The target is small ribosomal subunit protein uS10.

Target sequence: MSRGAPEMVDEPGKAFKDTGKTPVEPEVAIHRIRITLTSRNVKSLEKVCADLIRGAKDKNLKVKGPVRMPTKTLRITTRKTPCGEGSKTWDRFQMRIHKRLIDLHSPSEIVKQITSISIEPGVEVEVTIADA

Starting binder: GAAERLGFEFIREDADGTRTFRDRDGNLVRVRRTPDGFELEILIDLDPALFRRLVRSERPRRRMRRAMIEYEEDWVAANLAIAVIILEFKRRHQ

Structure prediction before any mutation:
């Protein structure tokens, strides 16, 4: 009886890999990515931009920006009567929105890492993939 | 188009480019483009204290900011979307 002495069975569900560090990591697709940042607070906006650019450079990414887009101003007036008043406004509100663009060539996963560390209240970050 | 989807009827355009719309409740909204942005006037019976509460609230301001961004190329739609925010607030609280 030649044996088959069973080799000690180990757990079969042992996922044995990533040993290959994924030979299936197909050349990670490099995208043209645009990060759009908006805020009512210029100081906060510039801080986040600087943090993003630094993070991208630390990852050896090609970075362009920040590009300062024109500030948009919203002015709202509410009035109670629709006619003839040429005289008084009731209430006004004004809000300025500052906008910056940062362009990267990067895999999307690395952009997620970079943007996740840029936390500042009042700054919105939108990531767009511009394939072309 | 966008005005109808937002529940507005176009009424007129003035010589200075101001456009007037009306919602289903008869509220008038006047919108105008300026060199540095947009100007929105709403003829509405809204308590001034309630309006000030709305514009000081973080969530409504965030919604207004997103409307300005989302409709960046369509300043009329942007202003009307912002007007909807104000009209919804009135219906909820007044």
């Amino acid at each position: 009886m030649s044996r088959g002495a069973p080799e000690m069975v180990d757990e079969p569900g042992k996922a044995f890999k990533d040993t290959g560090k994924t030979p299936v990591e197909p050349e990670v697709a490099i995208h043209r990515i645009r990060i759009t940042l908006t805020s009512r607070n210029v100081k906060s906006l510039e801080k986040v931009c600087a943090d993003l650019i630094r993070g991208a450079k630390d990852k050896n990414l090609k970075v362009k920006g920040p590009v300062r887009m024109p500030t948009k101003t919203l002015r709202i007036t509410t009035r109670k009567t629709p006619c003839g008043e040429g005289s008084k406004t009731w209430d006004r509100f004004q809000m300025r929105i500052h906008k910056r663009l940062i362009d990267l060539h990067s895999p999307s996963e690395i952009v997620k890492q970079i943007t996740s560390i840029s936390i500042e209240p009042g700054v919105e970050v939108e990531v767009t993939i511009a394939d072309a | 188009g966008a005005a109808e989807r937002l529940g507005f009827e176009f009424i007129r355009e003035d010589a200075d480019g101001t456009r007037t719309f009306r919602d289903r409740d008869g509220n008038l909204v006047r919108v105008r483009r300026t060199p540095d942005g947009f100007e929105l006037e709403i003829l509405i019976d809204l308590d001034p204290a309630l309006f000030r509460r709305l514009v000081r609230s973080e969530r409504p301001r965030r919604r207004m900011r997103r409307a300005m961004i989302e409709y960046e190329e369509d300043w009329v739609a942007a202003n009307l979307a912002i007007a909807v925010i104000i009209l919804e607030f009135k219906r909820r609280h007044q």

All structures and binding effects described here are computer predictions, not measurements.

The first step is L46F, in a binder loop where Leu46 makes no lasting contact with the target. With L46F, predicted binding comes out about equal to that of the starting design, which remains the working design. Phe46 rests against the target's Thr78 and forms backbone hydrogen bonds with Arg79 and Thr81, and its loop neighbors also gain contacts. However, the binder's Arg52 loses its salt bridge to the target's Asp91, so gains and losses may cancel.

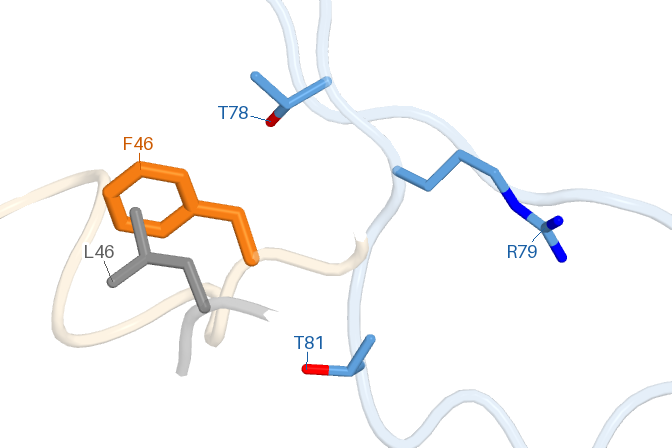
L46F beside the target's Thr78, Arg79 and Thr81, with the old side chain in gray, the new one in orange and target residues in blue. These views use one predicted model apiece and draw its polar contacts as dashes; the discussion ignores those that don't recur across predictions.

Next comes F51Y, in the binder's second helix, where Phe51 nestles among the target's Ile76, Thr78, Asp91, Arg92 and Phe93. The thing to know about F51Y is that it weakens the predicted interaction. The variant cannot be placed reliably on the target, so its contacts are unknown. Tyrosine adds only a hydroxyl, which suggests this site has little tolerance for extra length or polarity.

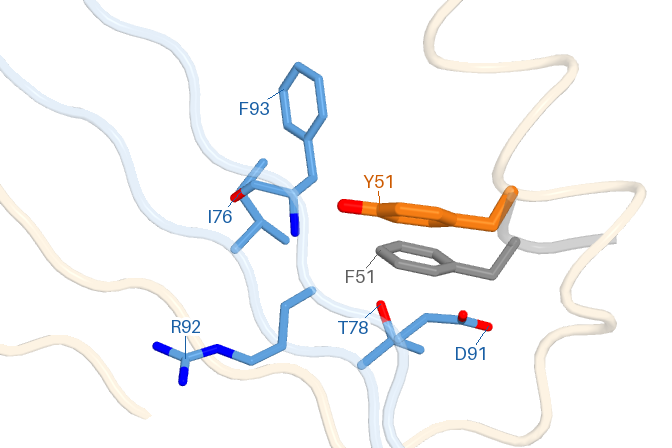
F51Y with the target's Ile76, Thr78, Asp91, Arg92 and Phe93.

M68L alters the binder's third helix, where Met68 lies against the target's Lys72, Leu74 and Ile97. Flag on M68L: a predicted loss of affinity. Leu68 only grazes Leu74 and Ile97 and no longer reaches Lys72. Both side chains are hydrophobic, so shape is the likely issue: long, flexible methionine can extend across a surface that shorter, branched leucine cannot cover.

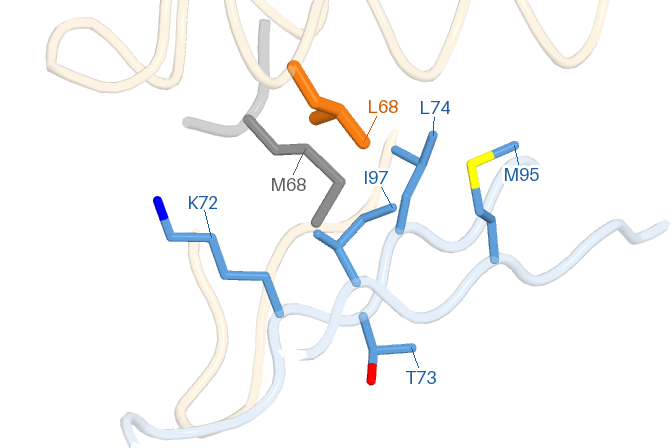
M68L near the target's Lys72, Leu74 and Ile97.

L43P replaces a binder loop residue that leans on the target's Pro82. With L43P, modelled binding is about level with the working design, and Leu43 stays. Pro43 just brushes the target's Arg79. Elsewhere, the binder's Glu41 and Pro48 meet the target's Trp90 and Lys80, respectively, while the Arg52 salt bridge to the target disappears. The loop seems able to trade one set of contacts for another.

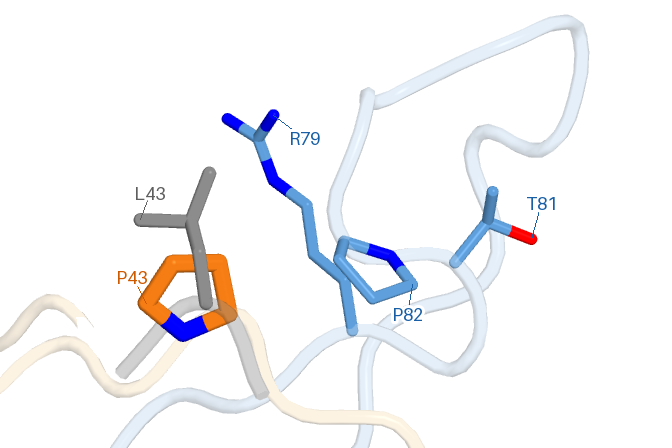
L43P alongside the target's Arg79, Thr81 and Pro82.

I42E falls in the binder's fourth strand, which pairs with a target strand, the backbone of Ile42 hydrogen-bonding to the target's Thr77 and Arg79. I42E sharply weakens the predicted interaction, and no dependable bound arrangement emerges. Glutamate could in principle make the same backbone bonds, but it is charged and favors strands less than isoleucine does, so it may undermine the pairing indirectly.

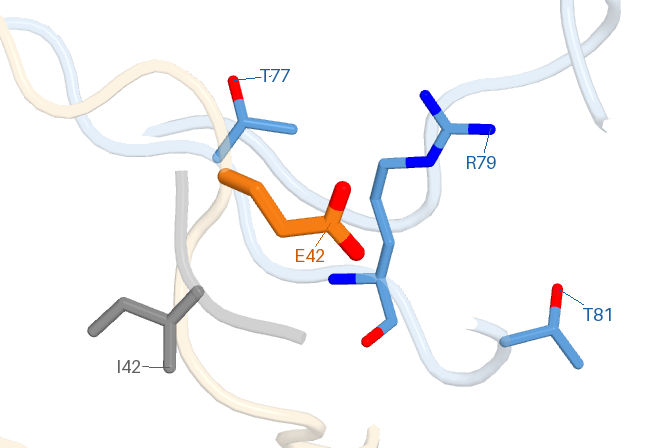
I42E laid onto the earlier design's pose, with the target's Thr77, Arg79 and Thr81.

I44S sits in the loop just past that strand, where Ile44 makes a backbone hydrogen bond with the target's Arg79. Flag on I44S: a predicted gain in affinity, which makes this variant the working design. Ser44 keeps the same bond and nothing new appears, so the contacts do not explain the gain. A small polar residue may simply suit the loop better.

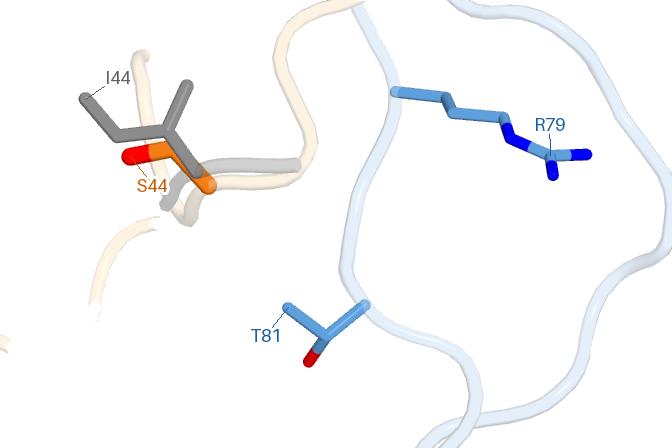
I44S next to the target's Arg79 and Thr81.

R56E reverses a charge in the binder's second helix, at a position with no persistent target contact. With R56E, computed binding is essentially unchanged, and the substitution is not carried forward. Glu56 does not engage the target either, so its charge probably lies too far away to matter much.

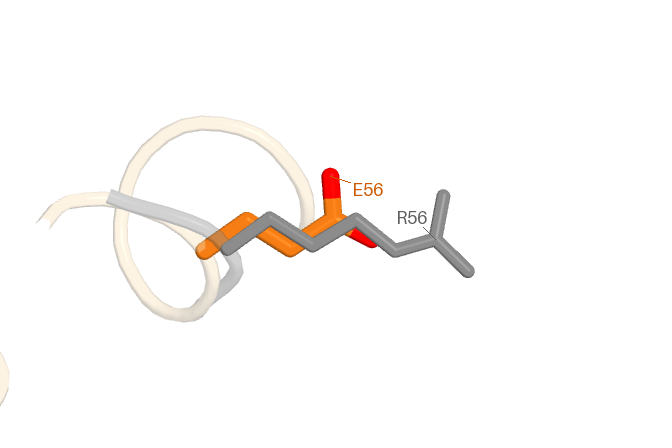
R56E, with no target residue close enough to be drawn.

F51R returns to the binder's Phe51, which in the working design touches the target's Ile76, Thr78, Asp91 and Phe93. The substitution greatly weakens the modelled interaction, leaving no trustworthy picture of the complex. Although arginine might seem a natural partner for Asp91, the site also holds hydrophobic side chains, and putting a charge among them in place of a nonpolar ring is probably costly.

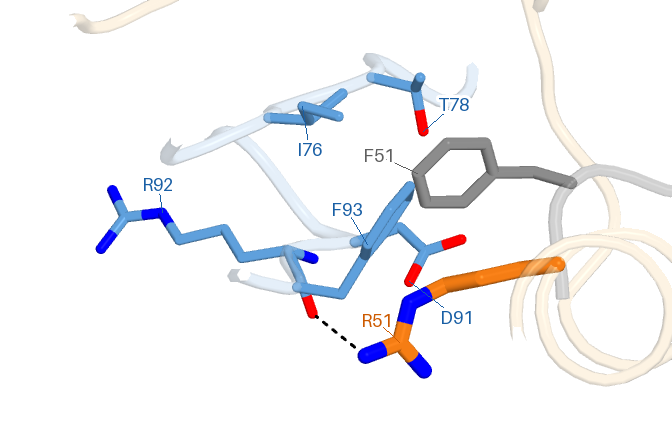
F51R with the target's Ile76, Thr78, Asp91, Arg92 and Phe93.

I42Y puts an aromatic ring on the binder's pairing strand, where Ile42 bonds through its backbone to the target's Thr77 and Arg79. Flag on I42Y: affinity is expected to fall. Tyr42 holds on to Thr77 but not Arg79, and the binder's Ser44 also loses its bond to Arg79. A new contact between the binder's Met64 and the target's Met95 does not compensate. Taken with the glutamate result, this suggests that compact, branched isoleucine helps hold this end of the strand in position.

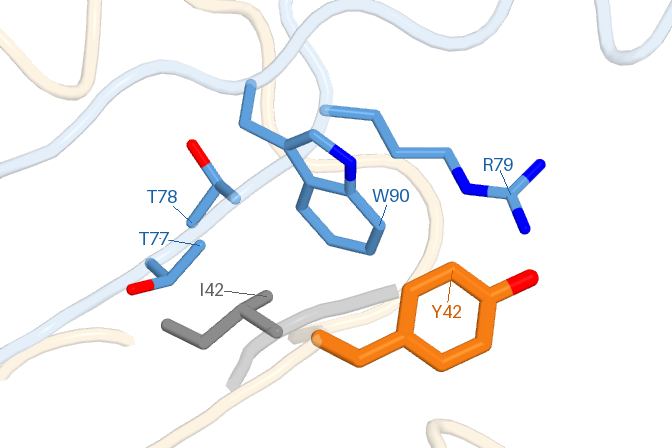
I42Y near the target's Thr77, Thr78, Arg79 and Trp90.

R52L changes the binder's second helix, where Arg52 lies against the target's Asp91 and forms a salt bridge with it. With R52L, predicted binding comes out far weaker than for the working design. Leu52 finds no stable partner, being too short and uncharged to take over. The salt bridge may not be the whole story, since it also vanished with L46F and L43P at no net cost, though those variants kept the arginine and gained other contacts.

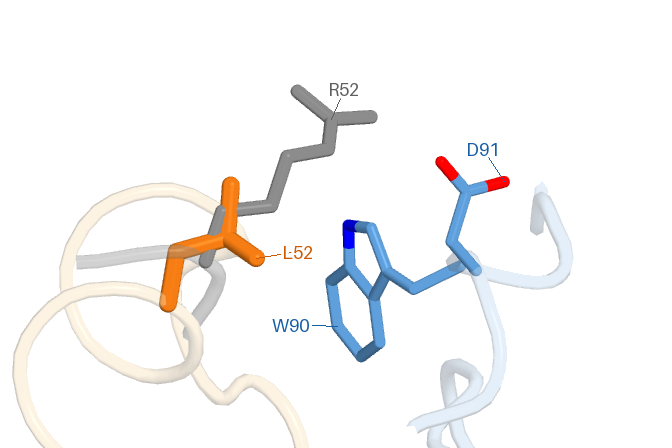
R52L facing the target's Trp90 and Asp91.

E72V is in a binder loop, where Glu72 forms salt bridges with the target's Lys72 and Lys99 and a backbone hydrogen bond to the former. E72V weakens the computed interaction. Val72 makes only glancing contact with the target's Lys72, although the binder's Glu39 gains a contact with the target's Arg75. The likely cost is the negative charge that complemented these lysines.

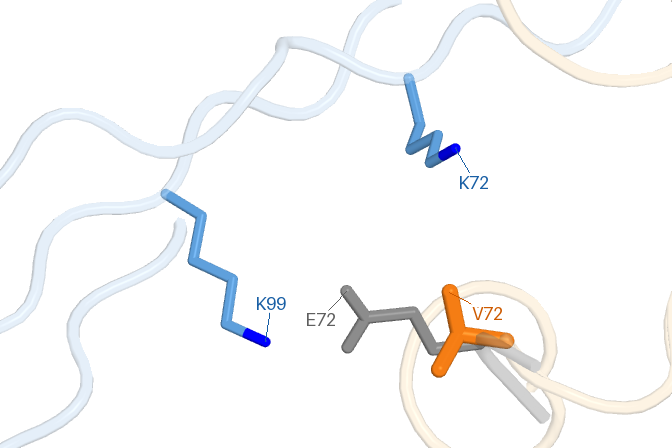
E72V with the target's Lys72 and Lys99.

D36L lies in the loop leading into the binder's pairing strand. Asp36 shares a backbone hydrogen bond with the target's Thr73 and a salt bridge with Arg75. Flag on D36L: a predicted drop in affinity. Leu36 preserves the backbone bond but cannot form the salt bridge. The binder's Glu39 pairs with Arg75 instead, yet apparently does not make up for the aspartate.

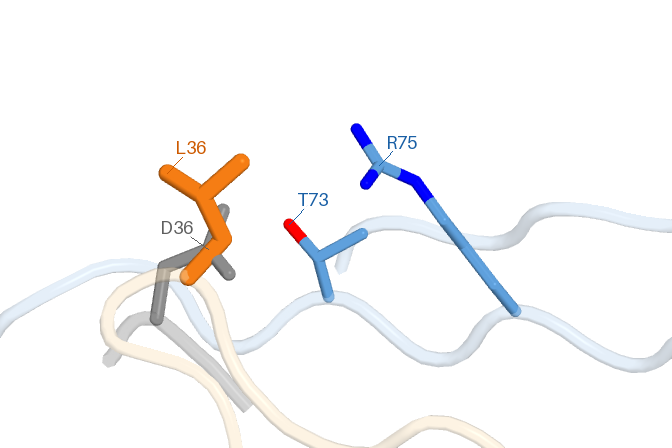
D36L beside the target's Thr73 and Arg75.

F51N puts a small amide in place of the binder's ring that contacts the target's Ile76, Thr78, Asp91 and Phe93. With F51N, binding is predicted to be much weaker, and where the binder would sit is uncertain. Asparagine is both smaller and more polar than phenylalanine. All three replacements here add polarity, and tyrosine, which keeps the ring, does the least harm, pointing to a need for nonpolar aromatic bulk.

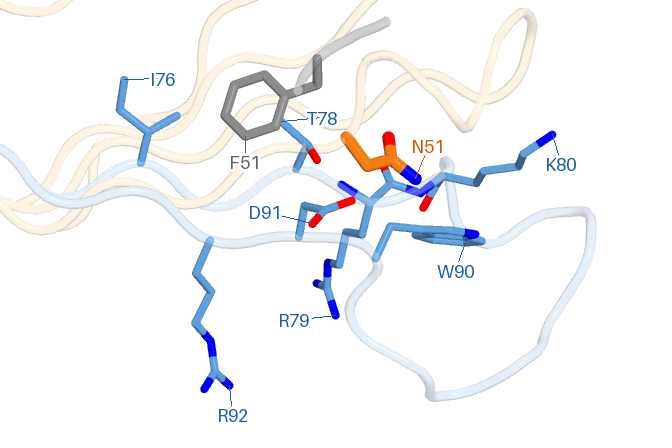
F51N laid onto the earlier design's pose, with target residues including Ile76, Thr78 and Asp91.

R65W is in the binder's third helix, where Arg65 touches the target's Ile97 and forms a salt bridge with Glu124. R65W leaves the modelled interaction about where it was and is not adopted. Trp65 spreads over the target's Thr38, Ser39, Arg40, Met95, Ile97 and Gly122 through Glu124, while the binder's Arg62 takes over the salt bridge and its Arg61 comes away from the target's Arg40. The broad new packing may only offset the cost of accommodating so large a ring.

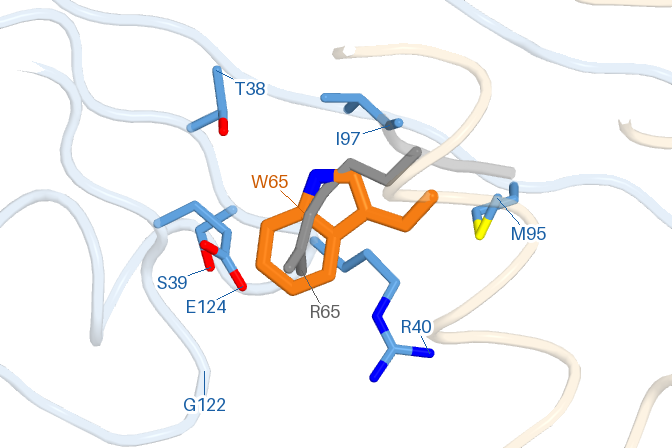
R65W among target residues including Thr38, Arg40, Met95, Ile97 and Glu124.

F38L sits on the binder's pairing strand, where Phe38 rests on the target's Lys72 and makes backbone hydrogen bonds with Thr73 and Arg75. Flag on F38L: affinity is predicted to rise, and the substitution joins I44S in the working design. Leu38 gives up the Lys72 contact but keeps the backbone bonds, and the binder's Glu39 now lies against the target's Arg75. Perhaps the smaller side chain lets the strands settle together more comfortably.

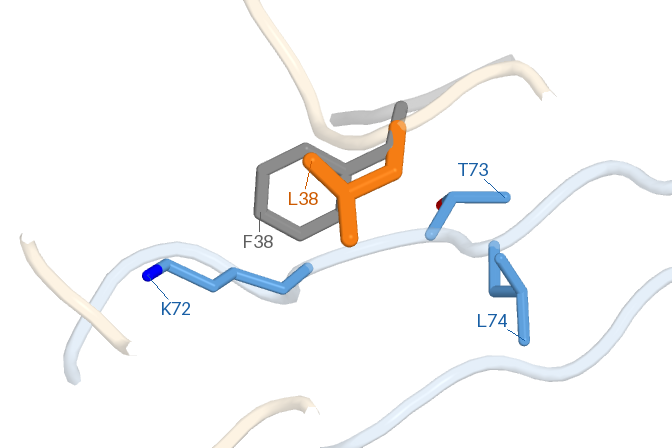
F38L next to the target's Lys72, Thr73 and Leu74.

D36P revisits the binder's Asp36, with its backbone bond to the target's Thr73 and salt bridge to Arg75. With D36P, computed binding comes out weaker than for the working design. Pro36 touches the target's Pro70 and Lys72 but keeps neither original interaction, and the binder's Leu43 loses contact with the target's Arg79. Proline has no backbone NH to donate and, like leucine, no charge, so the missing acid is a plausible cause common to both.

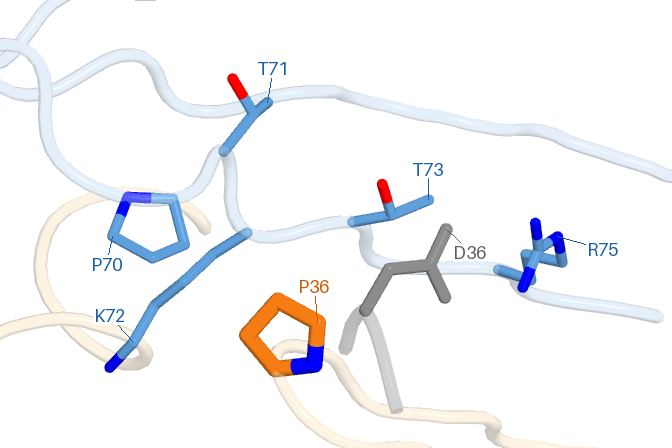
D36P near the target's Pro70, Lys72, Thr73 and Arg75.

R65F replaces the binder's Arg65, which now touches the target's Ile97, hydrogen-bonds to the Gly122 backbone and pairs with Glu124. The thing to know about R65F is that it greatly strengthens the predicted interaction, so it enters the working design. Phe65 sits against the target's Thr38, Ser39, Arg40, Ile97 and Glu124. Along the same helix, Met64 gains contact with the target's Met95 and Ile69 with its Glu124, while Ser44 and Arg61 let go of the target's Arg79 and Arg40, respectively. Tryptophan covered more surface without a benefit, so phenylalanine probably wins on fit, although the two were tried with different residues at binder position 38.

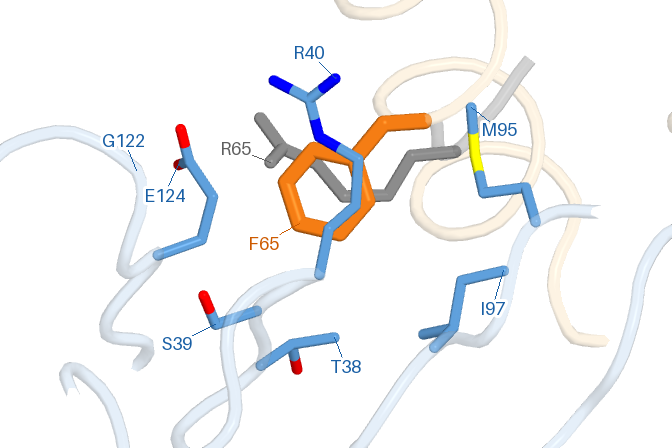
R65F among target residues including Thr38, Ser39, Arg40, Ile97 and Glu124.

E72I changes the binder's Glu72, which at this point forms a salt bridge with the target's Lys99. Flag on E72I: a modelled loss of affinity, so the glutamate stays. Ile72 rests against the target's Lys72 but offers no charge to Lys99. As with valine, hydrophobic contact seems a poor exchange for an ion pair here.

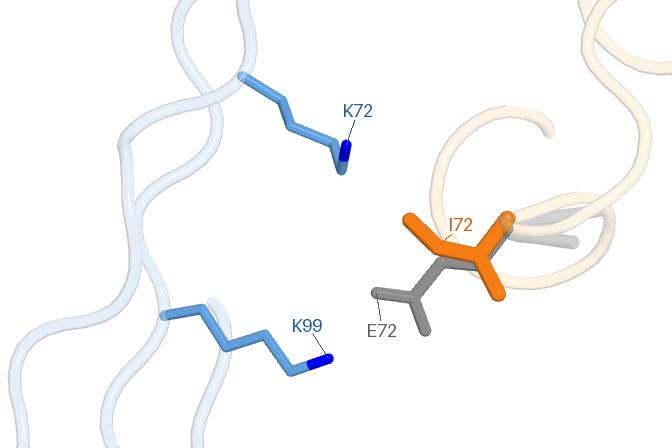
E72I with the target's Lys72 and Lys99.

The best design overall carries F38L/I44S/R65F. It is predicted to bind far more strongly than the starting design, and its interface is modelled with confidence.

Final binder: GAAERLGFEFIREDADGTRTFRDRDGNLVRVRRTPDGLELEILSDLDPALFRRLVRSERPRRRMFRAMIEYEEDWVAANLAIAVIILEFKRRHQ

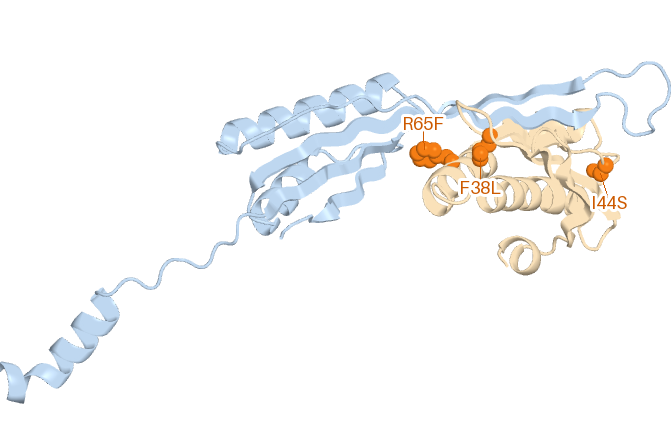
The whole final complex, with the target in pale blue, the binder in pale orange and the side chains that differ from the start as orange spheres.

For this target, the predictions favor a binder that pairs backbone to backbone with the target's Thr73, Arg75 and Thr77, here through binder residues 36, 38, 40 and 42. Leucine is preferred to phenylalanine at 38, isoleucine to glutamate or tyrosine at 42, and serine to isoleucine in the following loop at 44.

They also favor well-fitted nonpolar side chains on the binder's helices: Phe51 against the target's Ile76 and Phe93, Phe65 between the target's Thr38 and Ile97, and a long, flexible Met68 over the target's Leu74 and Ile97. Around these belong complementary charges, with the binder's Asp36, Arg52 and Glu72 facing the target's Arg75, Asp91 and Lys99, respectively.

The things to avoid, by these predictions, are added polarity at binder position 51, a shorter branched side chain at 68, and hydrophobic replacements for those three charged residues. Extra contact alone is not enough, as phenylalanine at 46 and tryptophan at 65 both touch more of the target without improving predicted binding.